# Designing a minibinder for a DinB family protein

The target is a DinB family protein from Pedobacter frigiditerrae.

Target sequence: MNPPQTQEYPEWGKTYIKLVEGDVIELLTQQASDFPNFINNLIEKGDYAYAPGKWTIKELIGHIIDTERILVYRLLCIARGEKAALPGFEEDDYVASAHFKDRSLFSFSEEFALMRKSNMYFINSLNEAELSNVGNANGKDMTARSLVFVLAGHILHHVNVIKERYL

Starting binder: GIVTHAEIVKKILKVLKKKVGEEQFKRLAEEFLGAGIKTDKDLQNAFTEVLRQADLPDKEKDKVIRVFNKLMRERKKSVKKAKKQQ

The predicted pose of the binder on its target:
């Protein structure tokens, strides 16, 4: 799958898409095991936050999982030709209501592994026409292709954040 | 000496033997011992798969993960020490 051209995504997508090197499908597939293993390696730090008011590692992992669901929902809608504007979401409100602190890290790592494996069947079903479809999410136009790259880059981004700020 | 993959597998199986029924333990042990582990990544993936199949509550699985992570840290230390002695 070729990378999206710059006009295919909004400025915020660049943060994630620029991190993706090589074959995005191979990277997405490898993340189904690599990210759960990364989560499990954080087991002793689940309740840690690097400063007051910052999310704990569990809250950040929960946010990553929520975001995967939302990004795949957007990908589905855009690939199916949806023209209605798709909503944004208030990340802090979702984390505040989710009770992520009560979850085991194995439950998070298993949830991501199963969710990504399921989504790879959907992603692999997409043809070039579907990937080129443009939709609107949170007031910004983007292609389905760009969202596939955002899915991979979002994981890379947050792994870097955890390594730089929480470890 | 070096903490080997085989030693880690055996120690994790001892932990699981105390936590699961005999028939499940036999299946988990066959899978873990037969996984063809060559690298630390192979060991991690095999461990995760064995743990996924274990009939344990998720919070009990977290306890097994803590043991595994400790053993992997010990292995990394032992490998580093052996390289210094070469």
């Amino acid at each position: 799958m070729n990378p999206p051209q710059t006009q295919e995504y909004p400025e915020w997508g660049k943060t994630y898409i620029k991190l993706v090197e090589g074959d995005v499908i191979e990277l997405l597939t490898q993340q189904a095991s690599d990210f759960p293993n990364f989560i499990n390696n954080l087991i002793e730090k689940g309740d840690y936050a690097y400063a007051p008011g910052k999310w704990t590692i569990k809250e950040l992992i929960g946010h990553i999982i929520d975001t995967e669901r939302i990004l795949v929902y957007r990908l589905l809608c855009i690939a199916r030709g949806e023209k209605a504007a798709l909503p944004g979401f208030e990340e802090d409100d979702y984390v505040a209501s989710a009770h992520f602190k009560d979850r085991s890290l194995f439950s998070f790592s298993e949830e991501f592994a199963l969710m990504r494996k399921s989504n790879m069947y959907f992603i692999n079903s997409l043809n070039e026409a579907e990937l080129s479809n443009v939709g609107n999410a949170n007031g910004k136009d983007m292609t389905a292709r760009s969202l596939v790259f955002v899915l991979a880059g979002h994981i890379l981004h947050h792994v870097n954040v955890i390594k730089e700020r929480y470890l | 000496g070096i903490v080997t993959h085989a030693e880690i597998v055996k120690k994790i199986l001892k932990v699981l033997k105390k936590k699961v029924g005999e028939e499940q333990f036999k299946r988990l042990a066959e899978e873990f011992l037969g996984a063809g582990i060559k690298t630390d990544k192979d060991l991690q993936n095999a461990f995760t798969e064995v743990l996924r199949q274990a009939d344990l509550p998720d919070k009990e699985k977290d306890k097994v993960i803590r043991v595994f992570n400790k053993l992997m840290r010990e292995r990394k230390k032992s490998v580093k020490k052996a390289k210094k002695q070469q």

All structures and binding effects here are computed predictions, which only experiments could confirm.

## Binder helices 3 and 4

What happens when the binder takes p.Gln44Glu and p.Lys61Ile?

Prediction: This mutant is predicted to bind far worse than the starting design and is set aside. Gln44 rested against target Asn37, and Lys61 against target Phe106. The swaps add an acid and remove a long, flexible base, but with no reliable model of the complex, neither can be singled out.

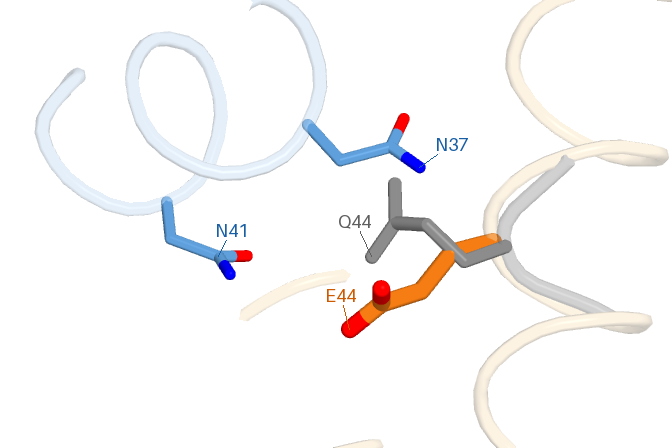
The p.Gln44Glu swap near target Asn37 and Asn41, with the old side chain gray, the new one orange and target residues blue. In every panel, a dashed line is a polar contact in that particular model; the text goes by what most predictions agree on, which may be fewer bonds.

Does p.Arg66Lys make a difference?

Prediction: Binding is expected to stay about the same, so the starting design remains. The side chain keeps its positive charge and shifts from target Ile43 to Glu44. Meanwhile, binder Asp58 leaves target Phe106, and binder Asp62 loses its hydrogen bond to the target's Leu105 backbone.

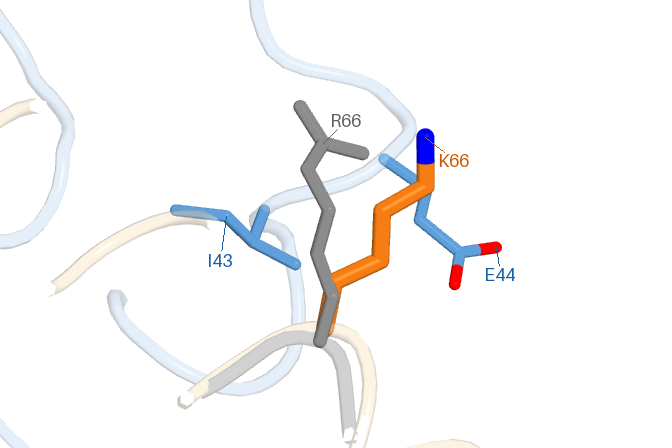
The p.Arg66Lys swap beside target Ile43 and Glu44.

How does the binder respond to p.Leu51Ile with p.Arg52Lys?

Prediction: It is predicted to bind worse, and both swaps are dropped. Leu51 touched target Phe106, while Arg52 formed a salt bridge with target Glu110, close to the like-charged Lys117. The mutant's placement is uncertain, but isoleucine's earlier branching or lysine's shorter reach could disturb these contacts.

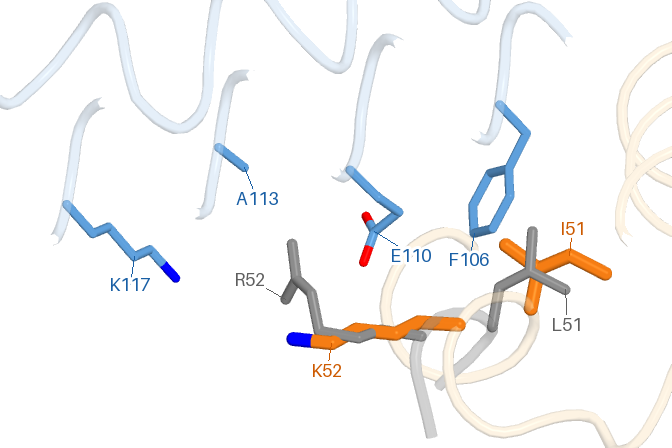
The p.Arg52Lys and p.Leu51Ile swaps near target Phe106, Glu110, Ala113 and Lys117.

What does p.Arg52Phe do on its own?

Prediction: The mutant is predicted to bind far worse and is not kept. Phenylalanine cannot reproduce arginine's salt bridge to target Glu110. That loss may matter in this particular sequence, although no dependable arrangement emerges to show where the ring goes.

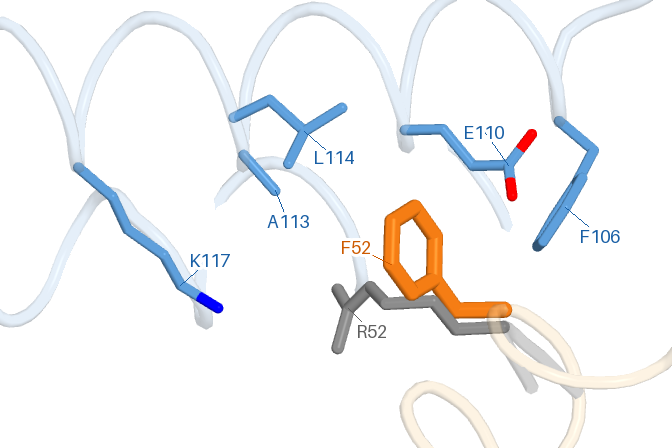
The p.Arg52Phe swap near target Phe106, Glu110, Ala113, Leu114 and Lys117.

What follows from pairing p.Lys41Arg with p.Asp58Ser?

Prediction: The pair is predicted to bind worse, leaving the starting design in place. Lys41 made a salt bridge with target Asp34, and Asp58 lay against target Phe106. Arginine preserves the positive charge, whereas serine is shorter than aspartate and neutral. The modelled complex is too uncertain to separate their effects.

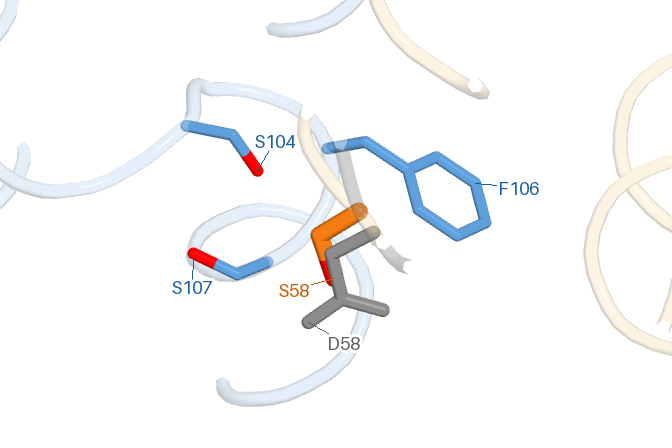
The p.Asp58Ser swap near target Ser104, Phe106 and Ser107.

## Around target Ile43 and Glu44

How do p.Arg66Leu, p.Asn69Leu and p.Arg73Tyr fare together?

Prediction: They yield a mutant predicted to bind worse, which is discarded. Arg66 touched target Ile43, Asn69 hydrogen-bonded to the target's Asn40 backbone, and Arg73 paired with target Glu44. Leucine's side chain cannot hydrogen-bond and tyrosine lacks arginine's charge, so lost polar contacts may contribute, though the new geometry is unresolved.

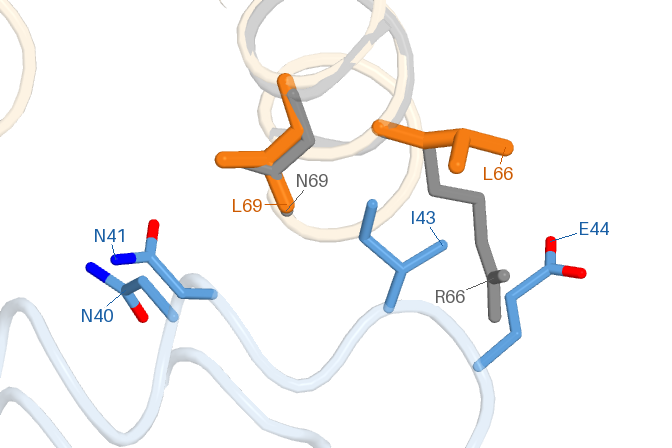
The p.Asn69Leu and p.Arg66Leu swaps near target Asn40, Asn41, Ile43 and Glu44.

What is the effect of p.Glu31Met plus p.Arg66Ser?

Prediction: This mutant is predicted to bind better and becomes the best design so far. Where Arg66 touched target Ile43, Ser66 sits against target Glu44 and hydrogen-bonds to it, as suits a hydroxyl beside an acid. Binder Asp58 loses contact with target Phe106. Position 31, in binder helix 2, has no lasting target contact before or after, but either swap could be responsible.

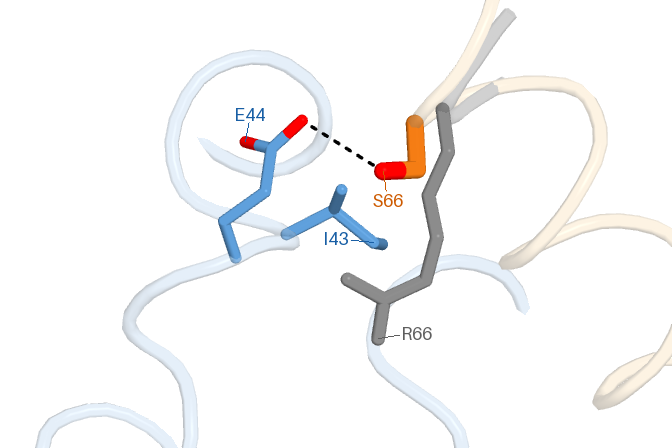
The p.Arg66Ser swap beside target Ile43 and Glu44.

## Target Ser104 to Phe106 and the surrounding surface

Where do p.Arg52Glu, p.Asp62Ile and p.Asn69Ser lead?

Prediction: The mutant is predicted to bind far worse than the best design so far and is dropped. Arg52 paired with target Glu110, which a glutamate could repel. Asp62 hydrogen-bonded to target Ser104 and the Leu105 and Phe106 backbone, which isoleucine cannot do. Serine may fall short of Asn69's partner, the target's Asn40 backbone. These are inferences, since the mutant finds no trustworthy position.

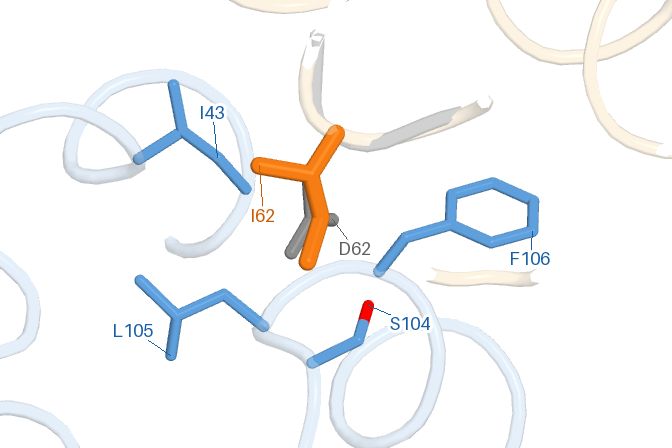
The p.Asp62Ile swap near target Ile43, Ser104, Leu105 and Phe106, with the mutant overlaid on the earlier design's pose.

What changes with p.Asp62Glu?

Prediction: The binder is predicted to bind better, and the swap is carried forward. Glu62 retains the contacts with target Ile43 and Ser104 and the hydrogen bonds to Ser104 and the Leu105 and Phe106 backbone. It also leans on Phe106, while binder Asp58 loses a contact with target Ser107. The extra methylene probably adds packing while keeping the carboxylate within reach of the backbone NH groups.

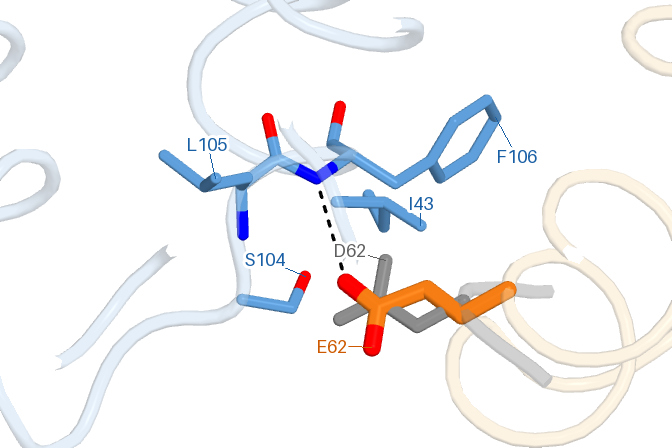
The p.Asp62Glu swap beside target Ile43, Ser104, Leu105 and Phe106.

What do p.Gln44Ala, p.Ser66Lys and p.Arg73Leu do in combination?

Prediction: Together they are predicted to make the binder bind worse, so none is kept. Ala44 only grazes target Asn37, and Leu73 gives up the salt bridge to target Glu44. Lys66 lies against target Ile43 and Glu44, which Ser66 now only brushes, but binder Glu62 loses its bond to the target's Phe106 backbone. The losses may outweigh the added packing.

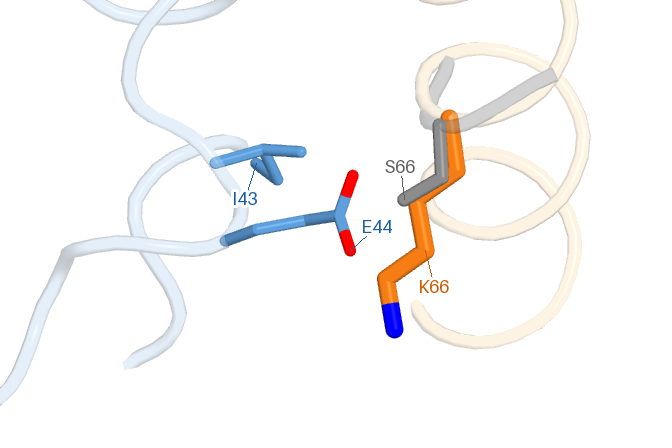
The p.Ser66Lys swap beside target Ile43 and Glu44.

What comes of p.Asn45Val, p.Arg52Tyr and p.Glu62Met?

Prediction: This combination is predicted to bind far worse and is set aside. It replaces Asn45, which hydrogen-bonded to target Asn37, Arg52, which paired with target Glu110, and Glu62, which bonded to the target's Ser104 to Phe106 stretch. Losing so much polar chemistry is a plausible cause, but the model cannot place the mutant with confidence.

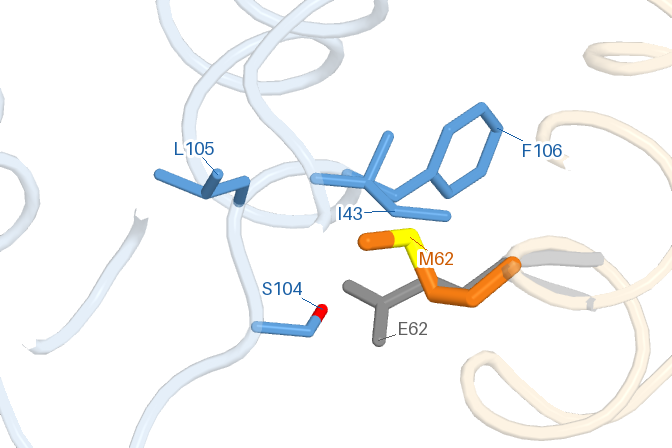
The p.Glu62Met swap near target Ile43, Ser104, Leu105 and Phe106.

## Target Asn37 and Asn40

Does side-chain length matter in p.Gln44Asn?

Prediction: The shorter version is predicted to bind worse, so Gln44 stays. Asparagine has the same amide group but hardly reaches target Asn37, against which glutamine packed. Since this is the only swap, reach appears to matter here.

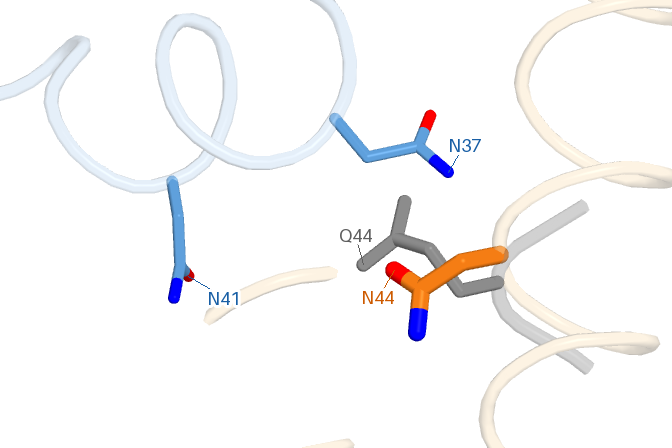
The p.Gln44Asn swap near target Asn37 and Asn41.

How does p.Asn69Asp affect the interface?

Prediction: This single swap is predicted to make the design bind far worse, and Asn69 is retained. Its amide probably donates a hydrogen bond to the backbone carbonyl of target Asn40. Aspartate has a similar shape but no donor, and would bring negative charge near that oxygen. No convincing complex is available to check this explanation.

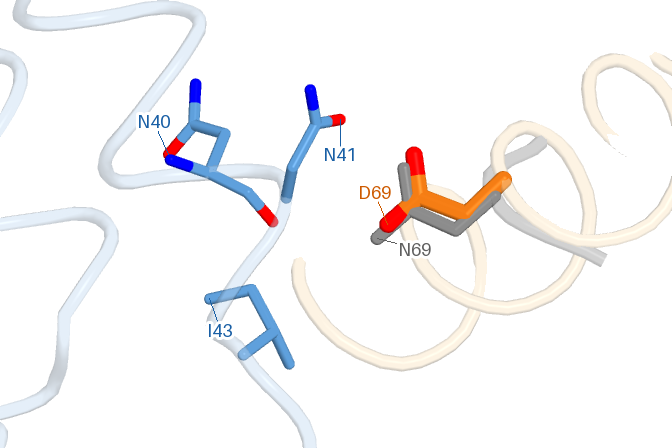
The p.Asn69Asp swap near target Asn40, Asn41 and Ile43.

## The surface around target Phe106

What happens when p.Arg52Phe is combined with p.Ser66Arg?

Prediction: The mutant is predicted to bind better and takes over as the best design so far. Phe52 trades the Glu110 salt bridge for broad packing across target Phe106, Ser109, Glu110 and Ala113, a patch that seems to suit a flat ring. Arg66 rests on target Glu44, which serine scarcely touched, while binder Arg73 loses its salt bridge there.

Neither swap is isolated here. The earlier Phe52 mutant, predicted to bind far worse, also had Arg66 but lacked Met31 and Glu62, so the ring's value seems to depend on the rest of the binder.

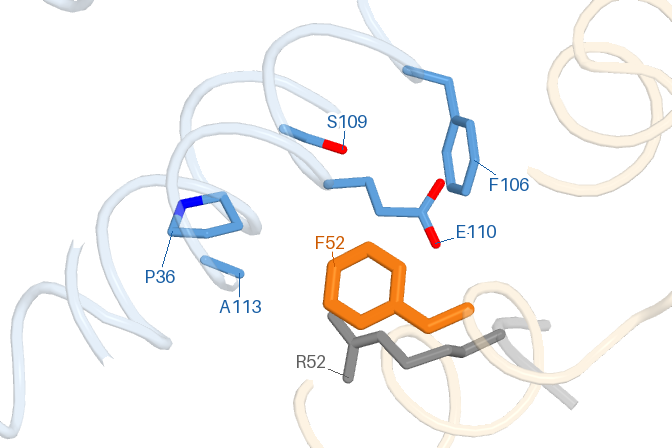
The p.Arg52Phe swap beside target Pro36, Phe106, Ser109, Glu110 and Ala113.

What results from p.Gln44Arg, p.Glu62Met and p.Arg66His?

Prediction: This design is predicted to bind far worse and is dropped. Arg44 makes only marginal contact with target Asn37, and His66 hydrogen-bonds to target Glu44 where arginine packed. Met62 still touches target Ile43 and Ser104, but loses the Phe106 packing and the bonds to the Leu105 and Phe106 backbone. Those losses probably contribute, though three swaps share the result.

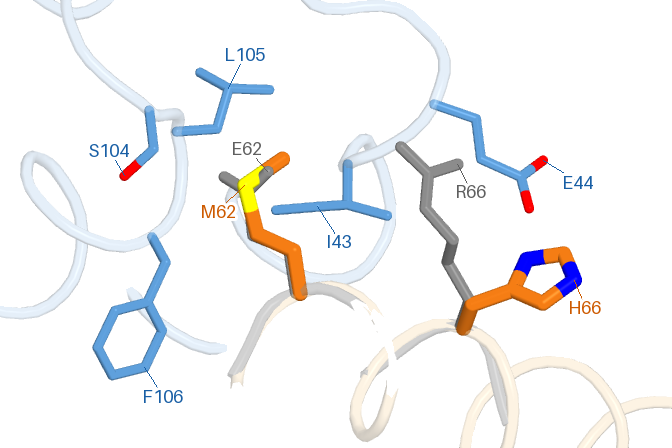
The p.Glu62Met and p.Arg66His swaps near target Ile43, Glu44, Ser104, Leu105 and Phe106.

How does the binder behave with p.Gln44Ala and p.Leu51Pro?

Prediction: It is predicted to bind far worse, and both swaps are discarded. They shorten the side chains that met target Asn37 and Phe106, respectively. Proline also lacks the backbone NH that sustains a helix and could distort binder helix 3, although the bound structure remains uncertain.

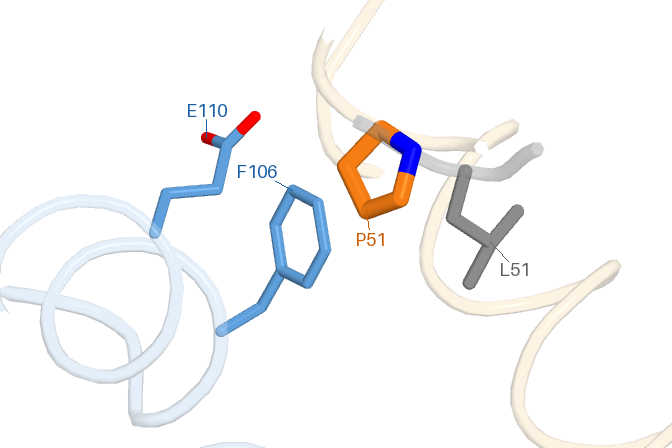
The p.Leu51Pro swap near target Phe106 and Glu110.

What is the outcome of p.Asn45Ser with p.Glu62Leu?

Prediction: The mutant is predicted to bind far worse than the best design so far, which stands. Like asparagine, Ser45 hydrogen-bonds to target Asn37. Leu62 touches only target Ile43, losing the packing on Ser104 and Phe106 and the backbone hydrogen bonds. This points toward the missing carboxylate, without ruling out a cost from serine.

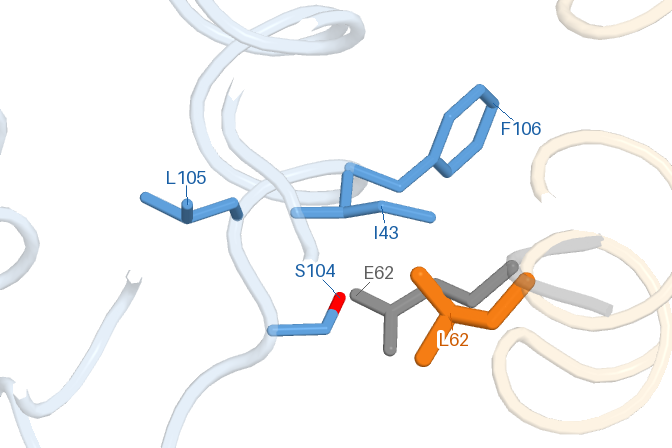
The p.Glu62Leu swap near target Ile43, Ser104, Leu105 and Phe106.

## Elsewhere on binder helix 4

What about p.Lys59Glu, p.Val64Thr and p.Ser78Gln?

Prediction: The mutant is predicted to bind better, and all three swaps are kept. They reverse a charge, introduce a hydroxyl and lengthen a polar side chain, respectively. None of these positions touches the target consistently before or after, so the contacts do not explain the gain.

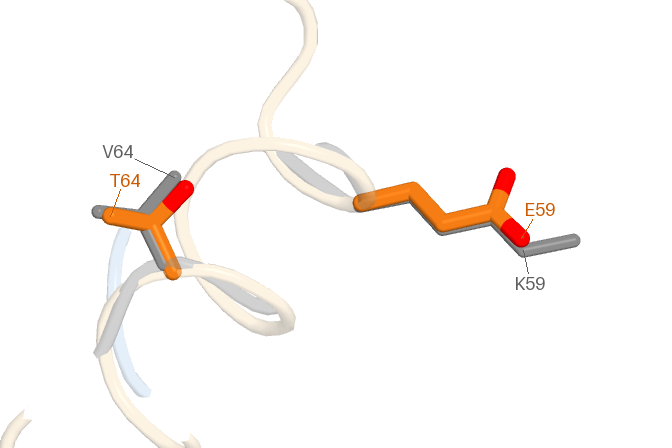
The p.Lys59Glu and p.Val64Thr swaps, with no target residue close enough to be drawn.

## What this target wants from a binder

That last mutant is the overall best, with a confidently modelled interface, and is predicted to bind far better than the start. It carries p.Glu31Met, p.Arg52Phe, p.Lys59Glu, p.Asp62Glu, p.Val64Thr and p.Ser78Gln, with position 66 back at arginine.

Final binder: GIVTHAEIVKKILKVLKKKVGEEQFKRLAEMFLGAGIKTDKDLQNAFTEVLFQADLPDEEKEKTIRVFNKLMRERKKQVKKAKKQQ

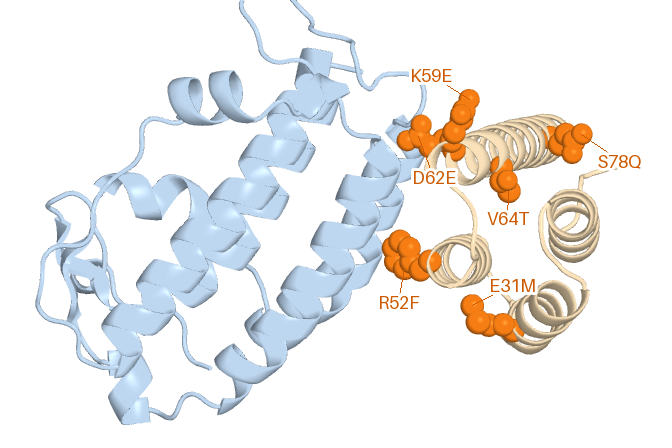
The whole final complex, with the target pale blue, the binder pale orange and side chains that differ from the start as orange spheres.

The predictions favor an acid at binder position 62, preferably glutamate, facing the target's Leu105 and Phe106 backbone. They also favor asparagine at 69 for the target's Asn40 backbone and glutamine at 44 to reach target Asn37. Single swaps support these choices.

In the best model, binder Leu51, Phe52, Lys61 and Ile65 pack around target Phe106, with Phe52 favored only in a sequence containing Met31 and Glu62. Polar Asn45 and Thr48 hydrogen-bond to target Asn37, Lys41 pairs with target Asp34, and Asp58 bonds to target Ser104. Binder position 66, beside target Glu44, appears more tolerant, accepting arginine, lysine or serine.

The predictions argue against aspartate at binder position 69 and shorter side chains at 44. On evidence from combined swaps, they also disfavor hydrophobic residues at 62 and proline at 51.